The nanobody in this story covered a patch of a Kazal-like domain-containing protein from Bacteroidota, made up of loops, short stretches of helix and part of a strand. Greasy side chains lay there among polar groups and backbone atoms available for hydrogen bonding. All the structures and outcomes that follow came from computation, not from experiment.

The target sequence: MKTKSFIIALFALLMMSFQCEEQNPADEVLADCIDPELIRKDMACLMIYDPVCGCDGKTYGNSCLAGISGVKSFEKGECPK

The starting nanobody, 119 residues long: QVKLQESGGGLVQPGGSLRLSCASSVPVSSFDEMGWYRQAPGKQRELVAGINSKGGIQYADSVKGRFTISRDDAKNTVFLQMNSLTTEDTAVYYCNANMYRNGRISFYWGQGTQVTVSS

Here is the predicted structure of the unmutated complex.
Amino acid sequence: MKTKSFIIALFALLMMSFQCEEQNPADEVLADCIDPELIRKDMACLMIYDPVCGCDGKTYGNSCLAGISGVKSFEKGECPK
Amino acid sequence: QVKLQESGGGLVQPGGSLRLSCASSVPVSSFDEMGWYRQAPGKQRELVAGINSKGGIQYADSVKGRFTISRDDAKNTVFLQMNSLTTEDTAVYYCNANMYRNGRISFYWGQGTQVTVSS
């Protein structure tokens, strides 16, 4: 039967349009920088300054500090001012 | 697949020495940071020593002056030289490394090696 296929196809088209024109904030995971499954509250990091710029626009003291904060991606160096 | 393998643990008398090795299946120069952690029974895992890709080194206060971390790029290995061992150093020692690659950050852990300091 084709009724369910129409609903799924229409929903998929809306999702594709939504993703193309704006960030996809309706997604529960959010196209944001922080992944809760990456957060590690019990891990100690090196405290050697070797900064990275997280995808959230924050400068982290090093890659370990960014990683245990749940940052999904980062660039080497401090964030631009 | 990145793999870290520790070796060099064992039983040693107080005042003795051990050298731990962490062999990597990929060049150690590809990691941003590598380090040694330890966990005694009933305690949290703690950082013992770490080294970054620029040669920066950090030690826990409890091991400073007794332990030396080093990196040998030719051997793809990070070492922990442990001198003047005491019973308080008894723990499982874990190698850890982290890497940023392809828009992702990853942490890698070895399986651990037991160090027992006992007379």

Residues are numbered sequentially along each chain, not by an antibody scheme. Every design put mutations into the best nanobody so far, the parent, and was compared with it. At the outset, the binding loops CDR1, CDR2 and CDR3 all reached the target, as did part of the framework.

The first design combined G50H, N98M and F107I, and scored far below the parent. In CDR3, Asn98 had hydrogen-bonded to the target's Ser63, and Phe107 had rested on its Met43, Cys64 and Gly67. No reliable pose emerged, so the damage could not be traced to one mutation.

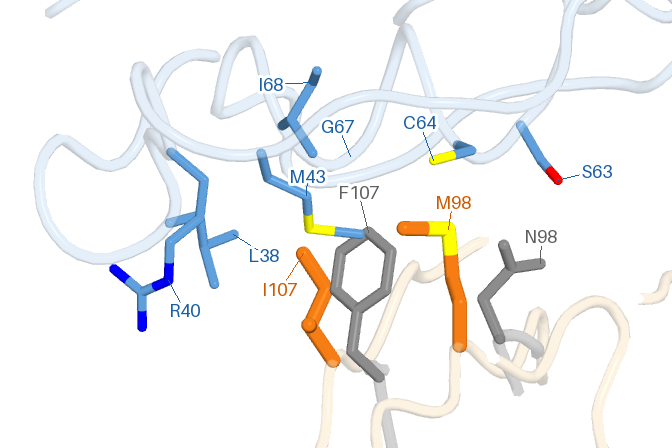
F107I and N98M near the target's Met43, Ser63 and Cys64, with old side chains in gray, new ones in orange and target residues in blue. Only one of the repeated predictions is pictured each time, with dashes for its possible hydrogen bonds; the discussion ignores those that don't recur across predictions.

E33Q with Y100F was predicted to be harmless, though no improvement. Gln33 in CDR1 stayed against the target's Leu46 and added a hydrogen bond to its Asn62. In CDR3, Phe100 kept touching the target's Phe74 but lacked the tyrosine's hydrogen bond to that backbone. Gain and loss may have cancelled, and the parent stayed.

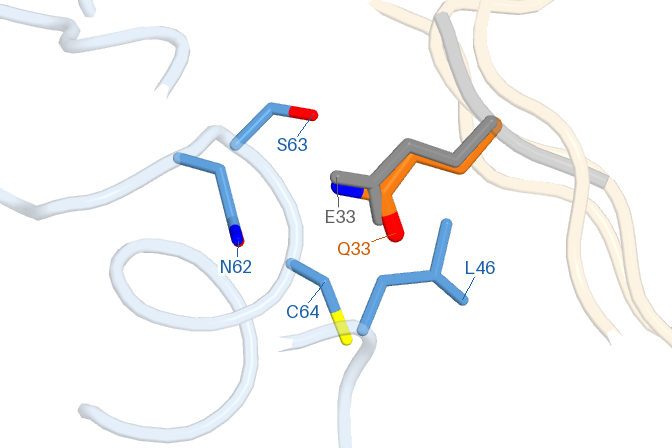
E33Q beside the target's Leu46 and Asn62.

Computed binding went down sharply with N52Y and G56M. Both CDR2 positions had only grazed the target's Ile48, and the enlarged pair gave no dependable pose, perhaps through crowding.

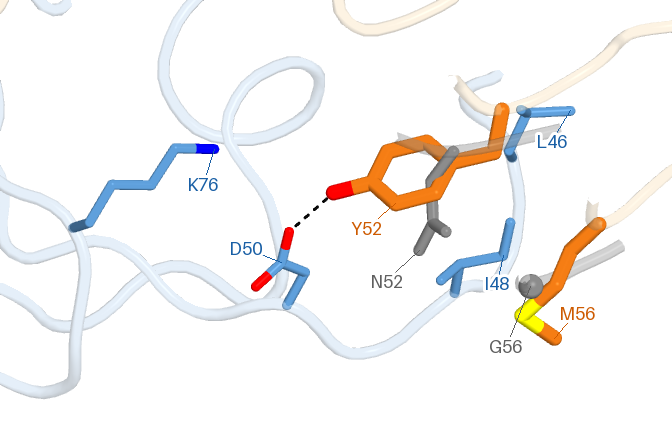
N52Y and G56M near the target's Ile48 and Asp50.

A design with D32Q, N52G and G56I ranked much lower. Ile56 settled onto the target's Ile48, but Gln32 gave up the aspartate's hydrogen bond to Ser63 and salt bridge to Lys76 on the target. A neutral amide cannot replace that charge pairing.

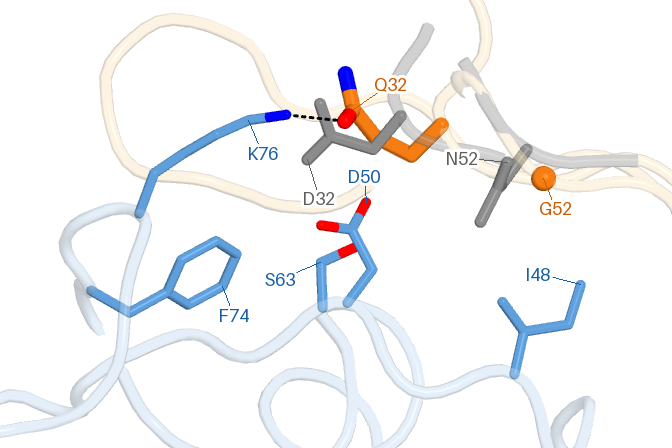
D32Q and N52G with the target's Ile48, Ser63 and Lys76.

N52V, G56N and R104K were together predicted to be very harmful. Val52 and Asn56 both pressed against the target's Ile48, while Lys104, like the arginine, hardly reached the target. Elsewhere, the binder's Lys54 stopped packing against the target's Asp50, and Ile105 left the target's Gly67.

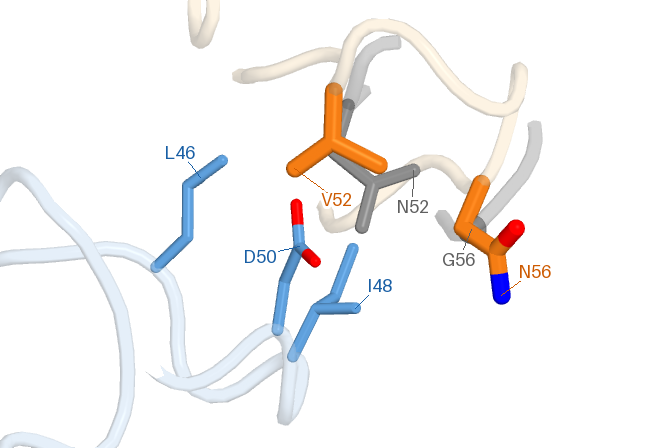
N52V and G56N around the target's Ile48.

The CDR2 trio N52Q, S53N and G56S scored well below the parent. Gln52 and Ser56 gained contact with the target's Ile48, and position 53 stayed clear of the target. These contacts did not explain the drop, though Asn52 may have helped shape its own loop.

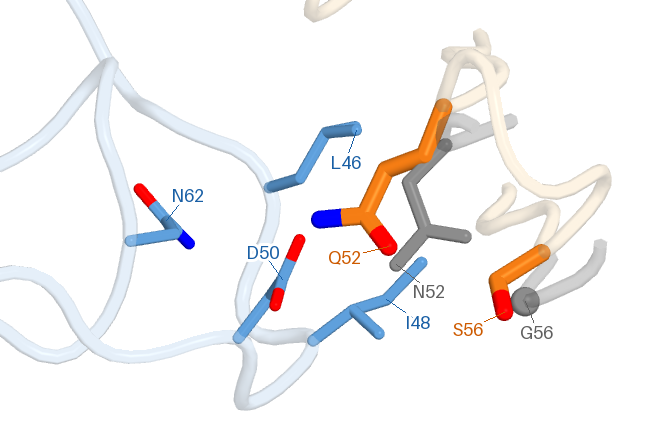
N52Q and G56S next to the target's Ile48 and Asp50.

With Q58D, N96V and N98S, computed binding went down. Asp58 in CDR2 preserved the glutamine's hydrogen bond to the backbone of the target's Met47, but brought a charge against greasy Leu46 and Ile48. Position 96 remained peripheral, and the shorter Ser98 lost the bond to the target's Ser63.

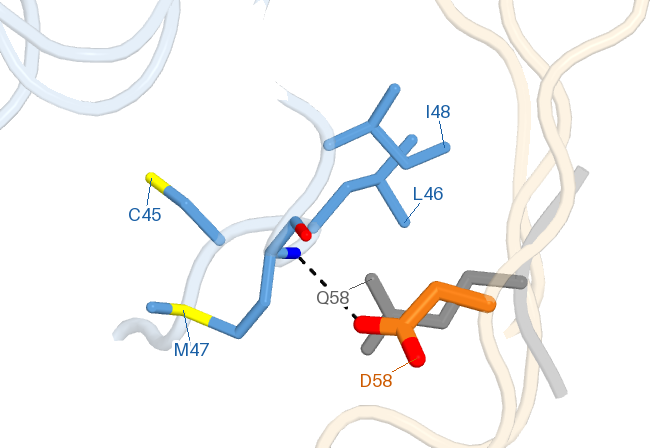
Q58D against the target's Leu46, Met47 and Ile48.

D32H, G50I and G56R ranked far lower. The design had no trustworthy pose. It removed the aspartate that paired with the target's Lys76 and filled two glycine positions, so several causes were possible.

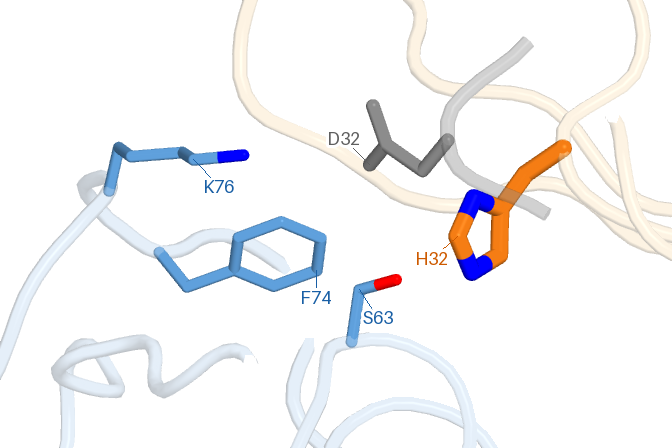
D32H near the target's Ser63 and Lys76.

Pairing G50E with G56S was predicted to be strongly harmful, and again no clear pose formed. The binder's Gly50 lay just beside the target's Leu46. Histidine, isoleucine and glutamate there had now all accompanied a lost pose, suggesting little room for a side chain.

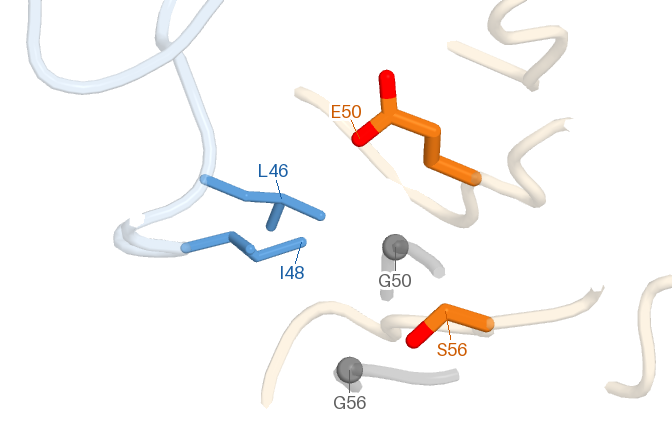
G50E and G56S by the target's Leu46 and Ile48.

Q58L and F107M scored below the parent. Leucine still met the target's Ile48, but has no polar tip to bond with the backbone of its Met47. Met107 retained only the target's Met43 among the phenylalanine's partners.

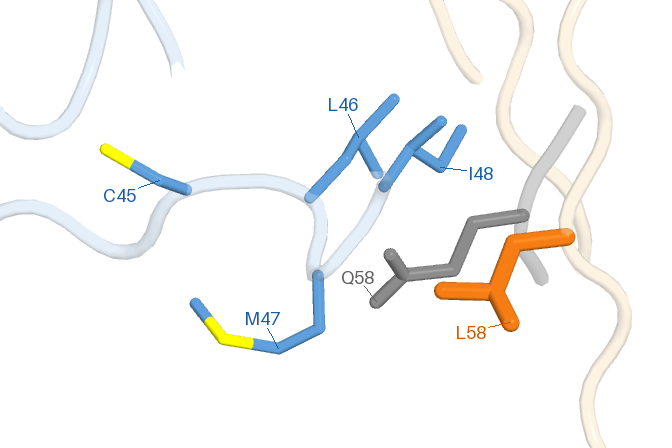
Q58L alongside the target's Met47 and Ile48.

The combination of E33Y, I51Y and I105L ranked lower. The tyrosines added no contact beyond what their predecessors made with the target's Leu46. In CDR3, Leu105 gained a backbone hydrogen bond with the target's Lys72 but left Gly67, perhaps because its different branching fitted the helix less snugly.

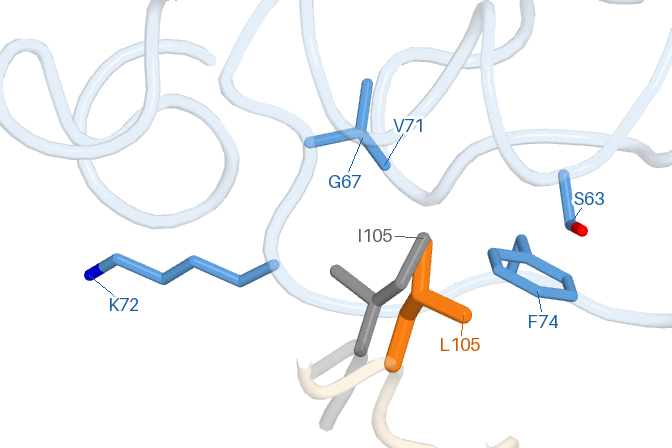
I105L among the target's Ser63, Gly67, Lys72 and Phe74.

Computed binding held about level with G56S and Y100N, and the parent was retained. Ser56 leaned on the target's Ile48, while Asn100 maintained the hydrogen bond to the backbone of its Phe74. Since serine was tolerated here, suspicion for the earlier G56S designs moved toward their changes at 50, 52 and 53.

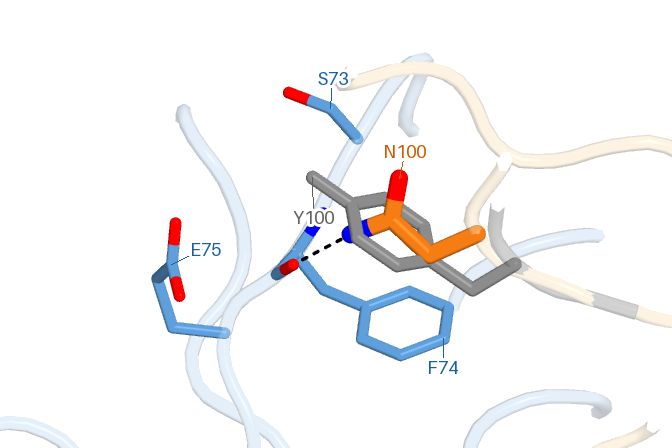
Y100N next to the target's Ser73 and Phe74.

D32N, N98L and F107A were predicted to be harmful. Asn32 still bonded to the target's Ser63 but could form no salt bridge, and Leu98 traded its predecessor's hydrogen bond for contact with the target's Met43. Little Ala107 touched Met43 but no longer reached the helix.

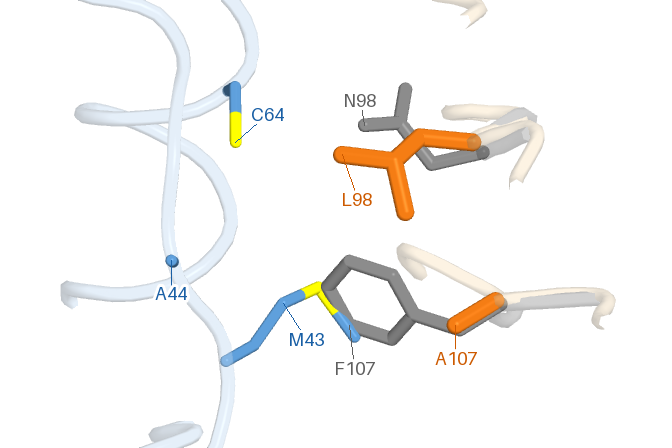
F107A and N98L near the target's Met43 and Cys64, with the old binder laid onto the new pose.

Q58S plus F107I scored below the parent. Serine, much shorter than glutamine, missed the backbone of the target's Met47. Ile107 lay against the target's Arg40 and Met43, away from the helix, and the binder's Asp32 lost its salt bridge.

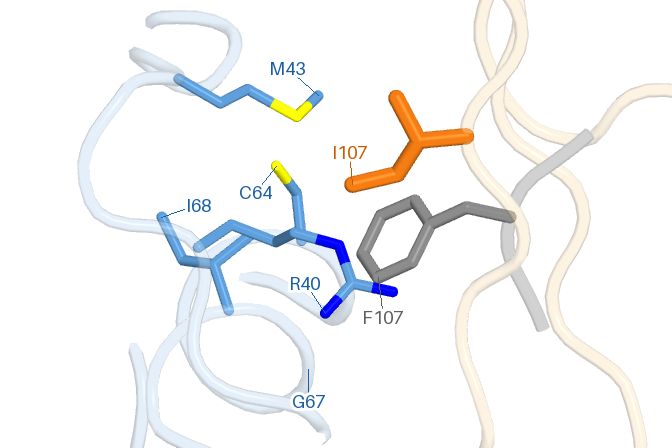
F107I with the target's Arg40, Met43 and Cys64.

Computed binding went down steeply with E33A, I51L and N98R. There was no credible pose to inspect. Alanine removed most of a side chain that had touched the target's Leu46, and arginine put a long, charged group where a compact amide had served.

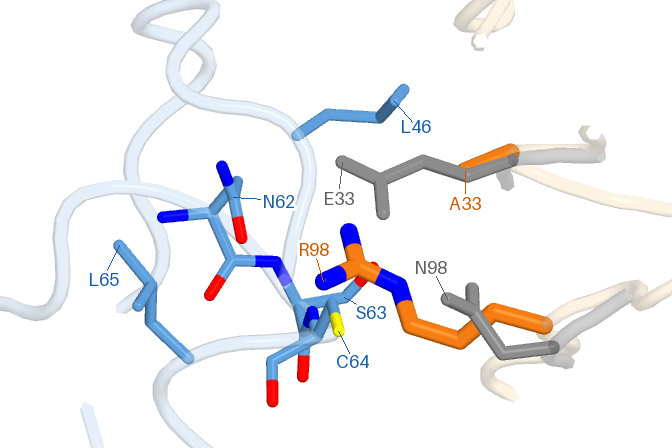
N98R and E33A near the target's Leu46 and Ser63, with the variant laid onto the earlier design's pose.

A design carrying E33Q, I57T and Y100F ranked far higher and became the parent. The pose shifted. Gln33, whose amide can donate hydrogen bonds as a charged glutamate cannot, bonded to the backbone of the target's Leu46. Phe100 spread over the target's Gly67, Val71, Lys72 and Phe74, a largely nonpolar bed for a ring. The binder's Asn52, Asn98 and Arg104 now nestled against the target's Ile48, Cys64 and Leu38 respectively, while Asp32 lost its salt bridge.

E33Q and Y100F had been neutral as a pair, so I57T made the difference in this setting. Yet Thr57 in CDR2 only skimmed the target's Ile48, as the isoleucine had, so its effect was presumably indirect.

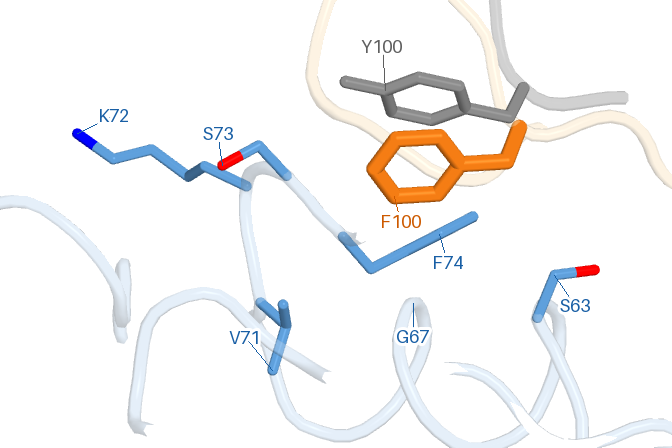
Y100F among the target's Gly67, Val71, Lys72 and Phe74, with the old binder laid onto the new pose.

N52F, G56R and G103S scored far below this new parent. Phe52 and Arg56 both met the target's Ile48, and Ser103 in CDR3 made a backbone hydrogen bond with its Phe74. But the pose moved, and the binder lost Gln33's bond to the target's Leu46 and Asn98's contact with its Cys64.

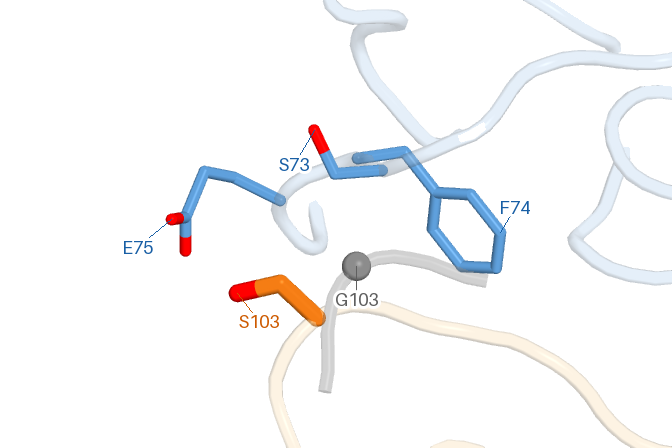
G103S by the target's Ser73 and Phe74, with the old binder laid onto the new pose.

G56R with F107G was predicted to be helpful, and both were carried forward. Arg56 laid its long side chain on the target's Ile48 and hydrogen-bonded to the backbone of its Tyr49. Gly107 surrendered the ring's packing against the target's Met43, Cys64 and Ile68, but the binder's Ile105 picked up Met43, possibly compensating. Each position had also changed in poorer designs, so context evidently mattered, and neither mutation could take sole credit.

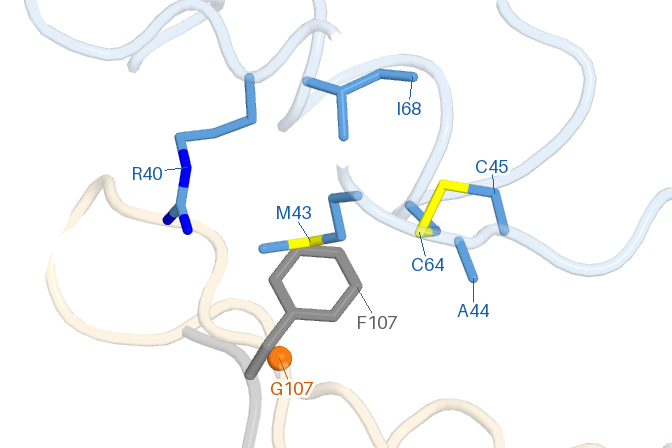
F107G near the target's Met43, Cys64 and Ile68.

D32G, F100P and S106L ranked much lower than that parent. Gly32 had no side chain to bond with the target's Ser63, and Pro100 abandoned the patch around its Phe74 that the ring had covered. Leu106 brushed the target's Met43 no more firmly than serine had.

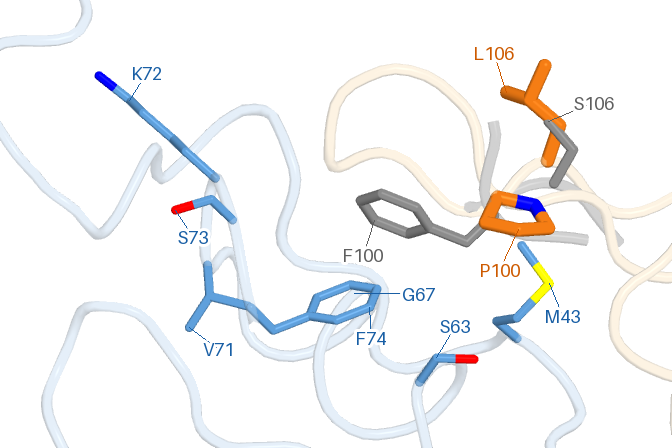
F100P and S106L with the target's Met43, Gly67 and Phe74.

The best design overall was therefore the one carrying E33Q, G56R, I57T, Y100F and F107G. It ranked far higher than the starting nanobody, and its interface was predicted with confidence.

Its sequence: QVKLQESGGGLVQPGGSLRLSCASSVPVSSFDQMGWYRQAPGKQRELVAGINSKGRTQYADSVKGRFTISRDDAKNTVFLQMNSLTTEDTAVYYCNANMFRNGRISGYWGQGTQVTVSS

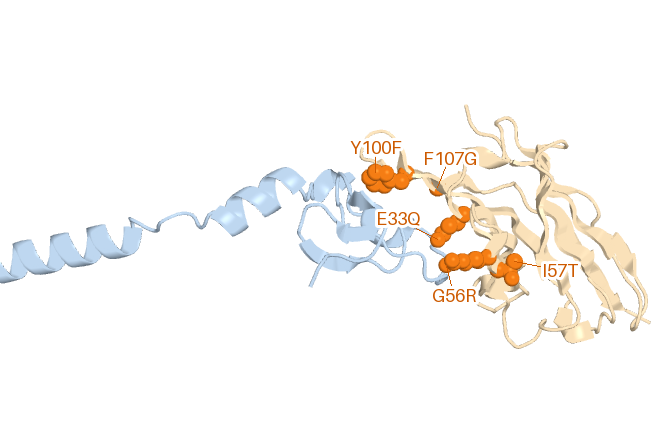
The whole final complex, with the target in pale blue, the binder in pale orange and side chains that differ from the start as orange spheres.

For this target, the predictions favored a binder that covers the loop from Leu46 to Asp50 while hydrogen-bonding to its backbone. The binder's Gln33, Gln58 and Arg56 did both, with side chains long enough to lie on the loop and polar enough to bond to Leu46, Met47 and Tyr49 respectively. Lys54 supplied a positive partner for the target's Asp50, Asp32 bonded to its Ser63, and the framework's Tyr37 and Leu47 supported the edge.

In CDR3, the models favored hydrophobic cover: an aromatic ring at 100 beside the target's Phe74, and isoleucine at 105 over its Met43, Cys64, Gly67 and Ile68. Position 107 could go without a side chain alongside Arg56, and threonine was preferred at 57 alongside Gln33 and Phe100.

The predictions argued against adding a side chain at the binder's Gly50, or replacing its Asp32, Asn52, Gln58 or Asn98. Every design that did so scored lower, although each carried other mutations too. Extra contact with the target's Ile48 was not enough in itself, and the designs that ranked higher paired it with a new hydrogen bond to that loop's backbone.